The starting design is a minibinder of three helices. Its second and third helices, with the loop between them, lie against the target, a helix-turn-helix transcriptional regulator from Fructobacillus fructosus.

Target sequence: MKEGLGVELTERQIQVIKDHKESYSFNELAELTGVNRGVLVGIRKGERTRVSKVTYARLANKLYHFDNSYNAKNELEAVNRVSELREELGLTDHELAEQAGIGIKLIRSVENQYNEPSPATWQKLADLFGVWVGYLVGATDRRVR

Starting binder sequence: MTEKEKLRELFRELIEIAREQGLSEDAVYEAGEKLALALSKTNPTLSTREIQIEFSIVFEEMQ

All structures and outcomes here are computed rather than measured, with each verdict on binding drawn from a predicted interface score.

The binder's second helix runs past target Pro119, Gln123, Trp132 and Arg142. Its loop reaches target Arg58, Asn61 and Glu116, while its third helix covers target Trp122 and the stretch from Val133 to Ala139. Each candidate makes substitutions in the current lead, the best binder so far, which is initially the starting design.

## Positions 29 and 49

What happens when p.Tyr29Glu is combined with p.Arg49Lys? The candidate ranks far worse. In the lead, Tyr29 of helix 2 rests against target Trp132 and Arg142. Arg49 of helix 3 meets target Glu77, Val79 and Val137, hydrogen-bonding to the last one's backbone. No reliable pose emerges, perhaps because glutamate lacks the ring or lysine lacks arginine's branched tip.

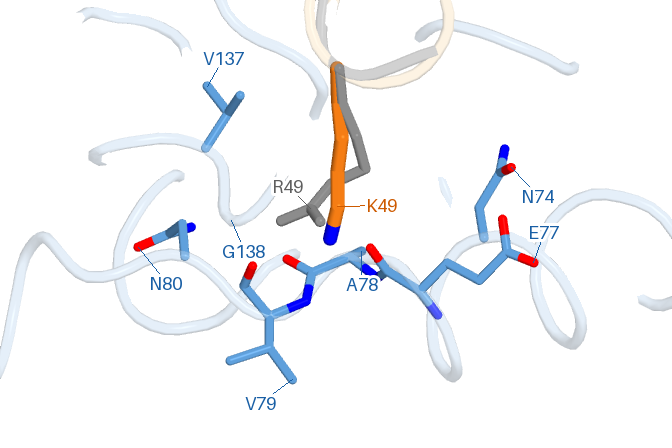
p.Arg49Lys is overlaid on the lead's pose near target Glu77, Val79 and Val137, with the old side chain gray, the new one orange and target residues blue. Here and below, any dashes link polar atoms that lie close in one sampled model; the description keeps to bonds found in a majority of the models.

## Positions 44 and 49

How does p.Pro44Asp fare with p.Arg49Phe? It is far inferior by the score, and its placement is uncertain. Pro44 stiffens the binder's loop and leans on target Val54 and Arg58. Aspartate might loosen that loop, while phenylalanine cannot donate arginine's hydrogen bond.

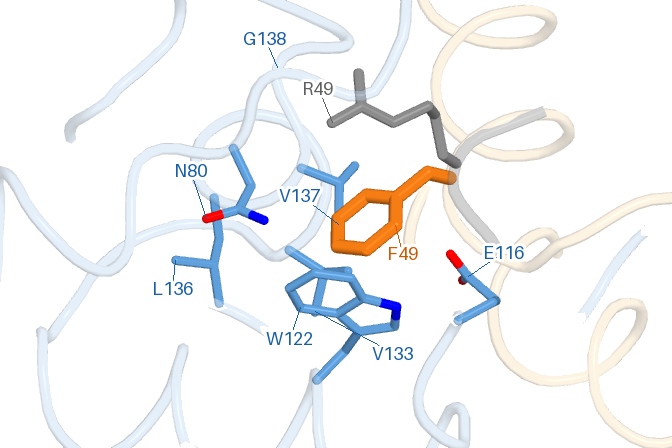
p.Arg49Phe is overlaid on the lead's pose near target Trp122, Val133 and Val137.

## Positions 30 and 33

What do p.Glu30Ile and p.Glu33Arg do to helix 2? The candidate ranks far worse and has no dependable pose. Both glutamates lie against target Trp132, and Glu33 also hydrogen-bonds to the backbone of target Val133 and Gly134. Exposed backbone NH groups at a helix's start suit a carboxylate, so arginine is plausibly a mismatch, though isoleucine may contribute.

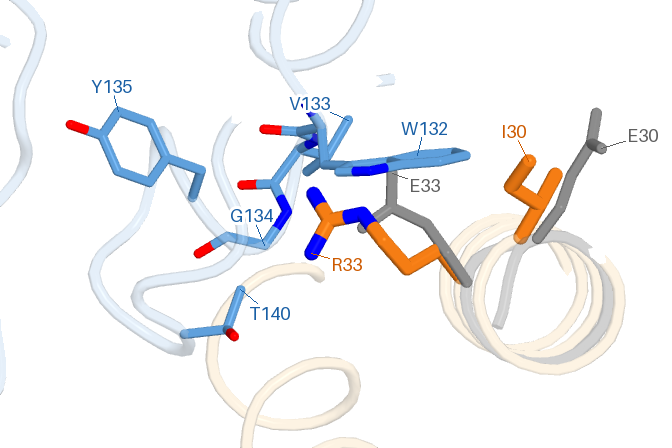
p.Glu33Arg and p.Glu30Ile are overlaid on the lead's pose near target Trp132, Val133 and Gly134.

## Positions 44 and 56

Where do p.Pro44Glu and p.Ser56Met leave the design? Far inferior by the score, with no clear docking position. Besides removing the loop proline, the pair removes the helix 3 hydroxyl that bonds to the backbone of target Ala139. Methionine is larger and a poor hydrogen-bond partner.

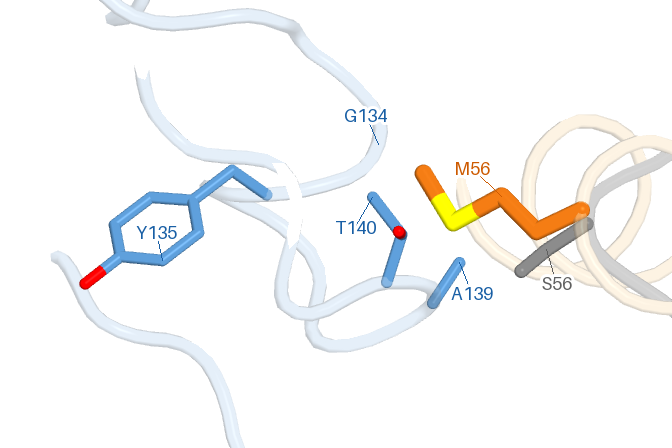
p.Ser56Met is overlaid on the lead's pose near target Ala139 and Thr140.

## Positions 4 and 47

What comes of p.Lys4Arg with p.Ser47Pro? This candidate ranks far worse, and the model cannot place it reliably. Lys4 in helix 1 lies near target Lys73, and arginine retains that like charge. Ser47 touches target Glu116 just before the binder's third helix, where proline could distort the loop.

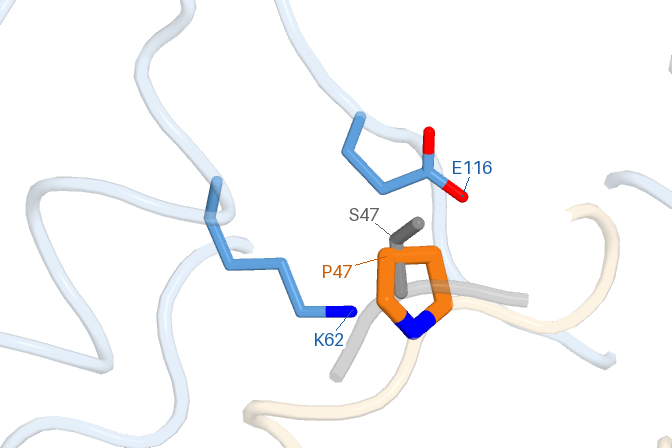
p.Ser47Pro is overlaid on the lead's pose near target Lys62 and Glu116.

## Positions 29 and 41

How does the binder respond to p.Tyr29Gln and p.Lys41Leu? It becomes far inferior by the score, without a trustworthy pose. Glutamine offers target Trp132 and Arg142 no aromatic face. Leucine shortens and neutralizes a helix 2 side chain resting on target Pro119. Either could be responsible.

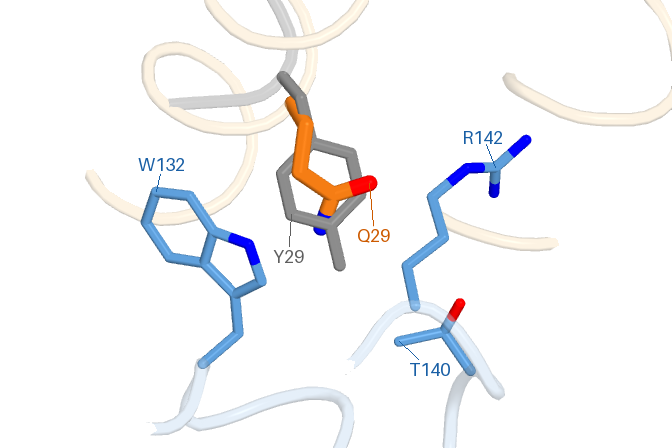
p.Tyr29Gln is shown with target Trp132, Thr140 and Arg142.

## Positions 47 and 49

What about p.Ser47His with p.Arg49Met? The pair ranks far worse and leaves the binding arrangement unresolved. Histidine adds bulk where serine meets target Glu116. Methionine keeps much of arginine's greasy stem but loses its charge and hydrogen-bonding tip, which may matter beside target Glu77 and Val137.

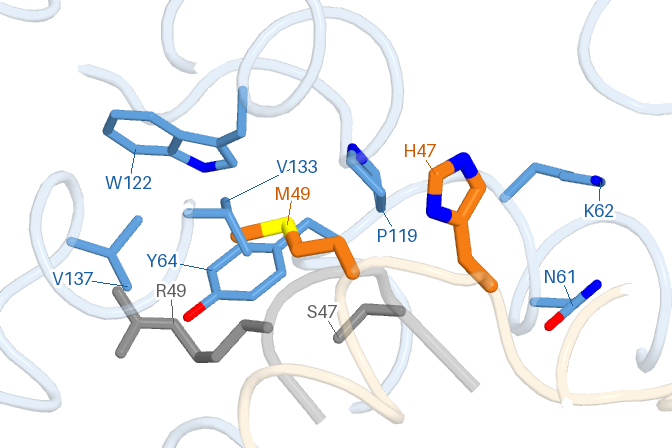
p.Arg49Met and p.Ser47His are shown with target Asn61, Trp122 and Val137.

## Positions 30 and 46

How do p.Glu30Tyr and p.Leu46Ile compare with the current lead? They are far inferior by the score. Glu30 lies on target Trp132, whereas the loop's Leu46 only grazes target Asn61. Tyrosine could in principle stack on tryptophan, but there is no credible pose to inspect, and the contacts leave the drop unexplained.

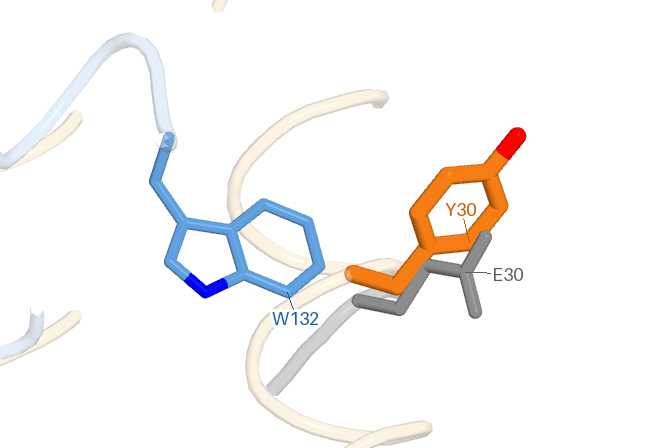
p.Glu30Tyr is overlaid on the lead's pose beside target Trp132.

## Positions 29 and 49 again

What follows from p.Tyr29Ala and p.Arg49Tyr? The candidate ranks far worse, with its position in doubt. Alanine strips away the ring that covers target Trp132 and Arg142. Tyrosine at 49 can donate a hydrogen bond, but may be too rigid to reach the backbone of target Val137 as arginine does.

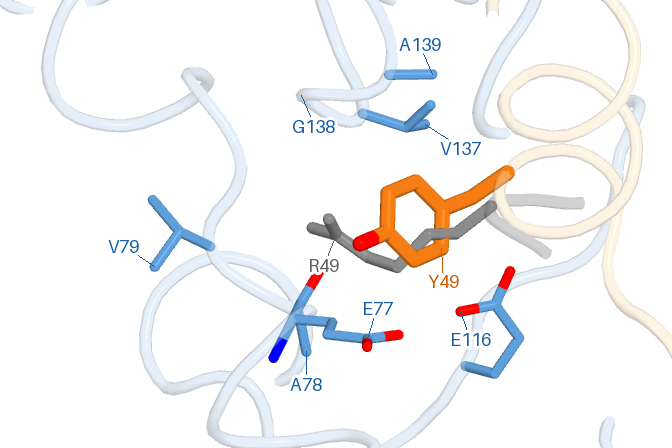
p.Arg49Tyr is overlaid on the lead's pose near target Glu77, Val79 and Val137.

## Positions 53 and 60

What do p.Ile53Leu and p.Glu60Lys do to helix 3? The candidate is superior by the score and becomes the current lead. Leu53 sits against target Ala139, just as isoleucine does. Glu60 only brushes target Thr140, and Lys60 finds no lasting partner. The contacts do not explain the gain, although leucine generally suits helices better than isoleucine.

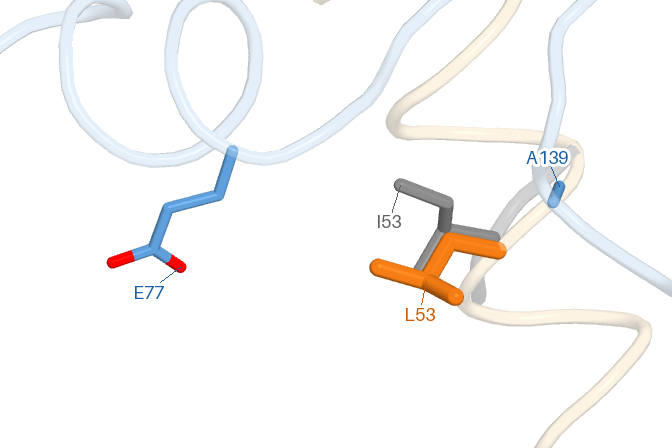
p.Ile53Leu is shown with target Glu77 and Ala139.

## Positions 29 and 33

How does this lead take p.Tyr29Arg and p.Glu33Asp? The result ranks far worse and lacks a convincing pose. Arginine replaces the ring with a positive charge beside target Arg142. Aspartate keeps glutamate's charge but is one carbon shorter, so it may fall short of the backbone of target Val133 and Gly134.

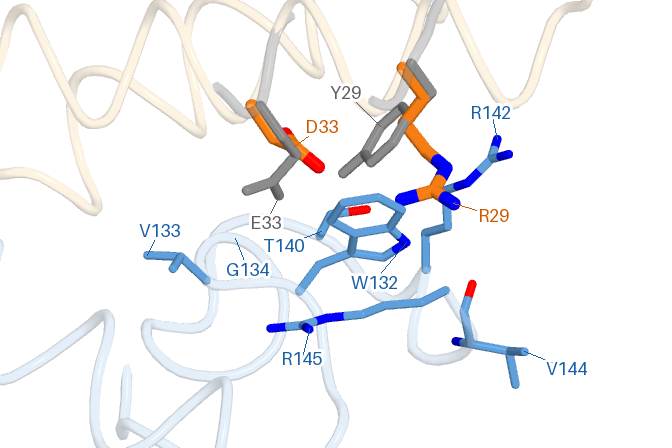
p.Glu33Asp and p.Tyr29Arg are overlaid on the lead's pose near target Trp132, Val133 and Arg142.

## Positions 46 and 48

What is the effect of p.Leu46Asp with p.Thr48Ile? The candidate is inferior by the score. Asp46, like leucine, just skims target Asn61. Early in helix 3, Thr48 touches target Trp122 and forms a backbone hydrogen bond with target Glu116. Ile48 loses that bond while spreading across target Pro119, Trp122 and Val133. The wider nonpolar contact apparently cannot offset the lost bond, the altered loop, or both.

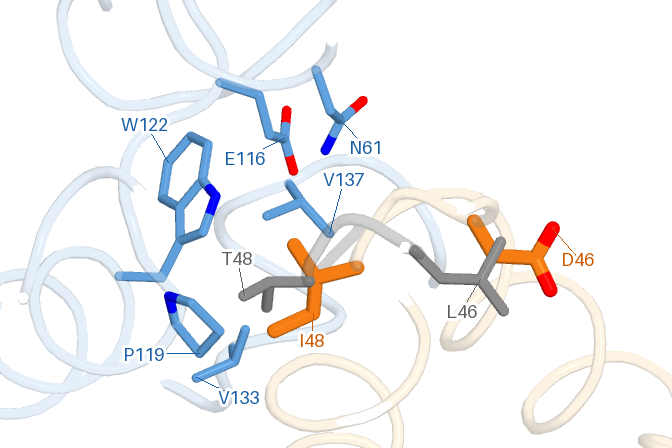
p.Thr48Ile and p.Leu46Asp are shown with target Asn61, Glu116 and Trp122.

## Positions 37 and 52

How do p.Leu37Met and p.Gln52Leu fare together? They rank better, and both pass into the current lead. In helix 2, Met37 keeps leucine's contact with target Pro119 but trades Gln123 for Val133. In helix 3, Leu52 keeps glutamine's contacts with target Val133 and Gly134, giving up Val137. A better nonpolar fit around Val133 is a plausible explanation, though neither substitution is tested alone.

Elsewhere, binder Glu33 gains contact with target Val133, and binder Phe59 with target Arg142. The backbone hydrogen bond to target Asn61 shifts from binder Thr45 to Ser47, and binder Arg49 loses contact with target Ala78.

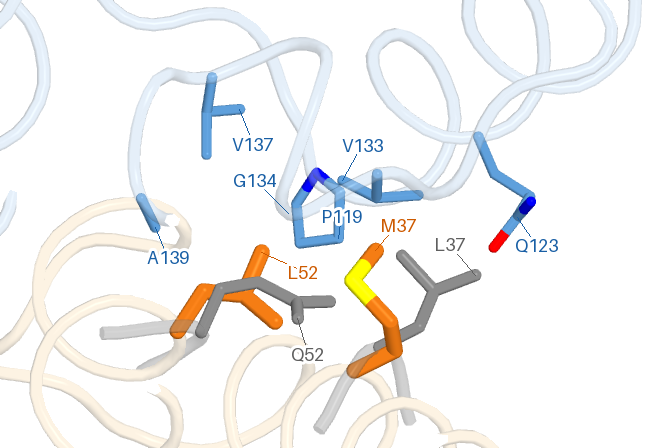
p.Gln52Leu and p.Leu37Met are shown with target Pro119, Val133 and Gly134.

## Positions 48 and 53

What happens with p.Thr48Lys and p.Leu53Phe? The design is far inferior by the score and cannot be placed with confidence. Lysine brings a long, charged chain to threonine's spot against target Trp122. Phenylalanine may crowd target Ala139, where both leucine and isoleucine fit.

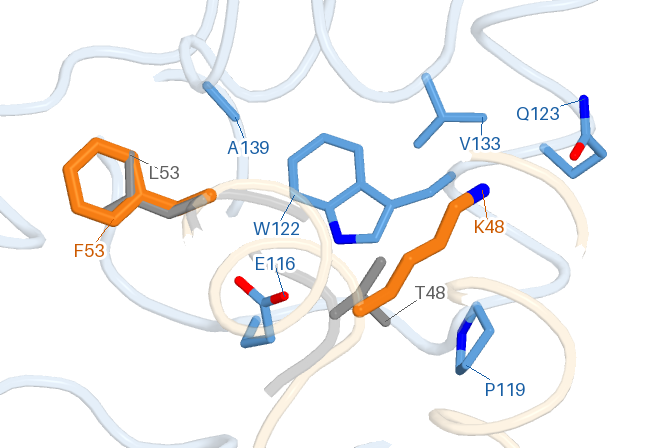
p.Thr48Lys and p.Leu53Phe are overlaid on the lead's pose near target Trp122 and Ala139.

## Positions 50 and 52

Where does p.Glu50Asp with p.Leu52Arg land? It ranks far worse, with no settled pose. Glu50 in helix 3 has only fleeting contact with target Asn61 and Tyr70. The likelier cause is arginine, which puts bulk and charge against target Val133 and Gly134, a patch that accommodates neutral glutamine or leucine.

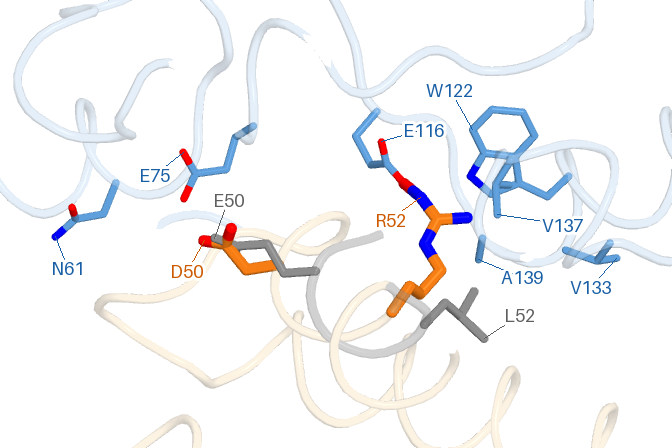
p.Leu52Arg and p.Glu50Asp are shown with target Asn61, Val133 and Val137.

## Positions 30 and 46 again

What do p.Glu30Gln and p.Leu46Val bring? The candidate is inferior by the score. Gln30 still rests on target Trp132, and Val46 still grazes target Asn61, so the contacts offer no explanation. The lost negative charge or a change in the binder's own loop packing could matter.

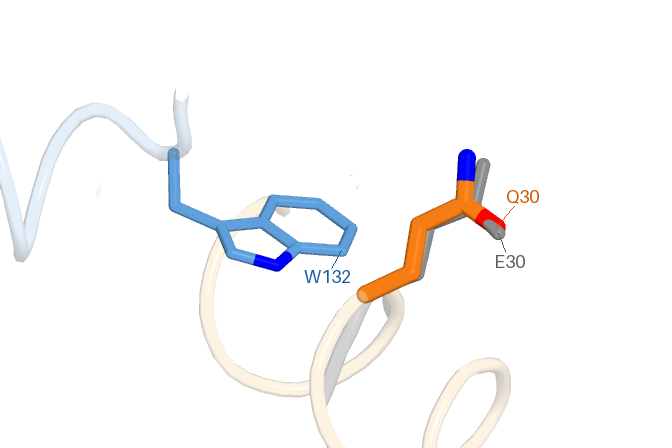
p.Glu30Gln is shown beside target Trp132.

## Positions 33 and 40

How does helix 2 respond to p.Glu33Lys and p.Ser40Pro? The candidate ranks far worse, and its docking is uncertain. Lysine cannot accept hydrogen bonds from the backbone of target Val133 and Gly134. Ser40 hardly meets target Pro119, but a proline there could kink the binder's helix.

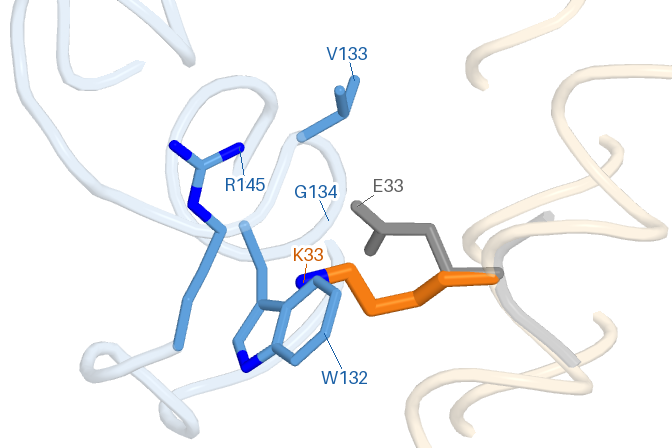
p.Glu33Lys is overlaid on the lead's pose near target Trp132, Val133 and Gly134.

## Positions 26 and 59

What results from p.Asp26Asn and p.Phe59Trp? The candidate is superior by the score and takes over as the current lead. In helix 2, Asp26's salt bridge with target Arg142 becomes a hydrogen bond from Asn26. In helix 3, Trp59 only brushes that arginine, whereas Phe59 lies against it. Binder Ser47 also loses its backbone bond to target Asn61. These reduced contacts do not account for the gain.

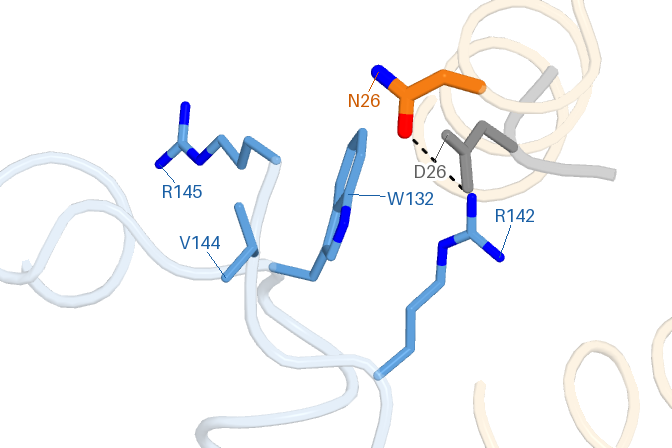
p.Asp26Asn is shown with target Trp132, Arg142, Val144 and Arg145.

## What this target wants

That last candidate is the best overall, ranking far better than the start, with a confidently predicted interface. It carries p.Asp26Asn, p.Leu37Met, p.Gln52Leu, p.Ile53Leu, p.Phe59Trp and p.Glu60Lys.

Final binder sequence: MTEKEKLRELFRELIEIAREQGLSENAVYEAGEKLAMALSKTNPTLSTREILLEFSIVWKEMQ

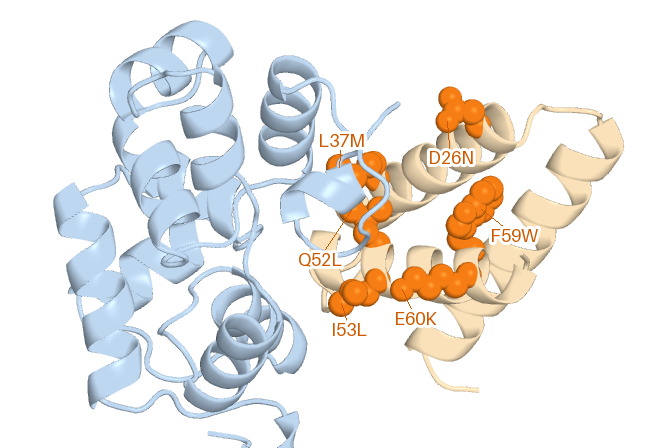
The final complex shows the target in pale blue and the binder in pale orange, with side chains that differ from the start as orange spheres.

Because substitutions come in pairs, preferences at single positions remain inferences. On the binder's second helix, the predictions favor an aromatic Tyr29 against target Trp132 and Arg142, Glu30 beside that tryptophan, and a full-length Glu33 reaching the backbone of target Val133 and Gly134. Neutral Asn26 is a sufficient partner for target Arg142, while Met37, Ser40 and Lys41 surround target Pro119.

In the binder's loop and third helix, they favor small polar residues: Ser47 by target Glu116, Thr48 on target Trp122, and Ser56 bonded to the backbone of target Ala139. Arg49 stays, finally lying against target Asn74, Ala78 and Val137. Medium-sized nonpolar side chains suit the rest, with Leu52 on target Val133 and Gly134, and Leu53 on target Ala139.

The predictions argue against replacing binder Tyr29, Glu30, Glu33 or Arg49, and for leaving Pro44 and Leu46 alone. They also disfavor positive charge at 48 or 52, extra bulk at 53 or 56, and new prolines at 40 or 47.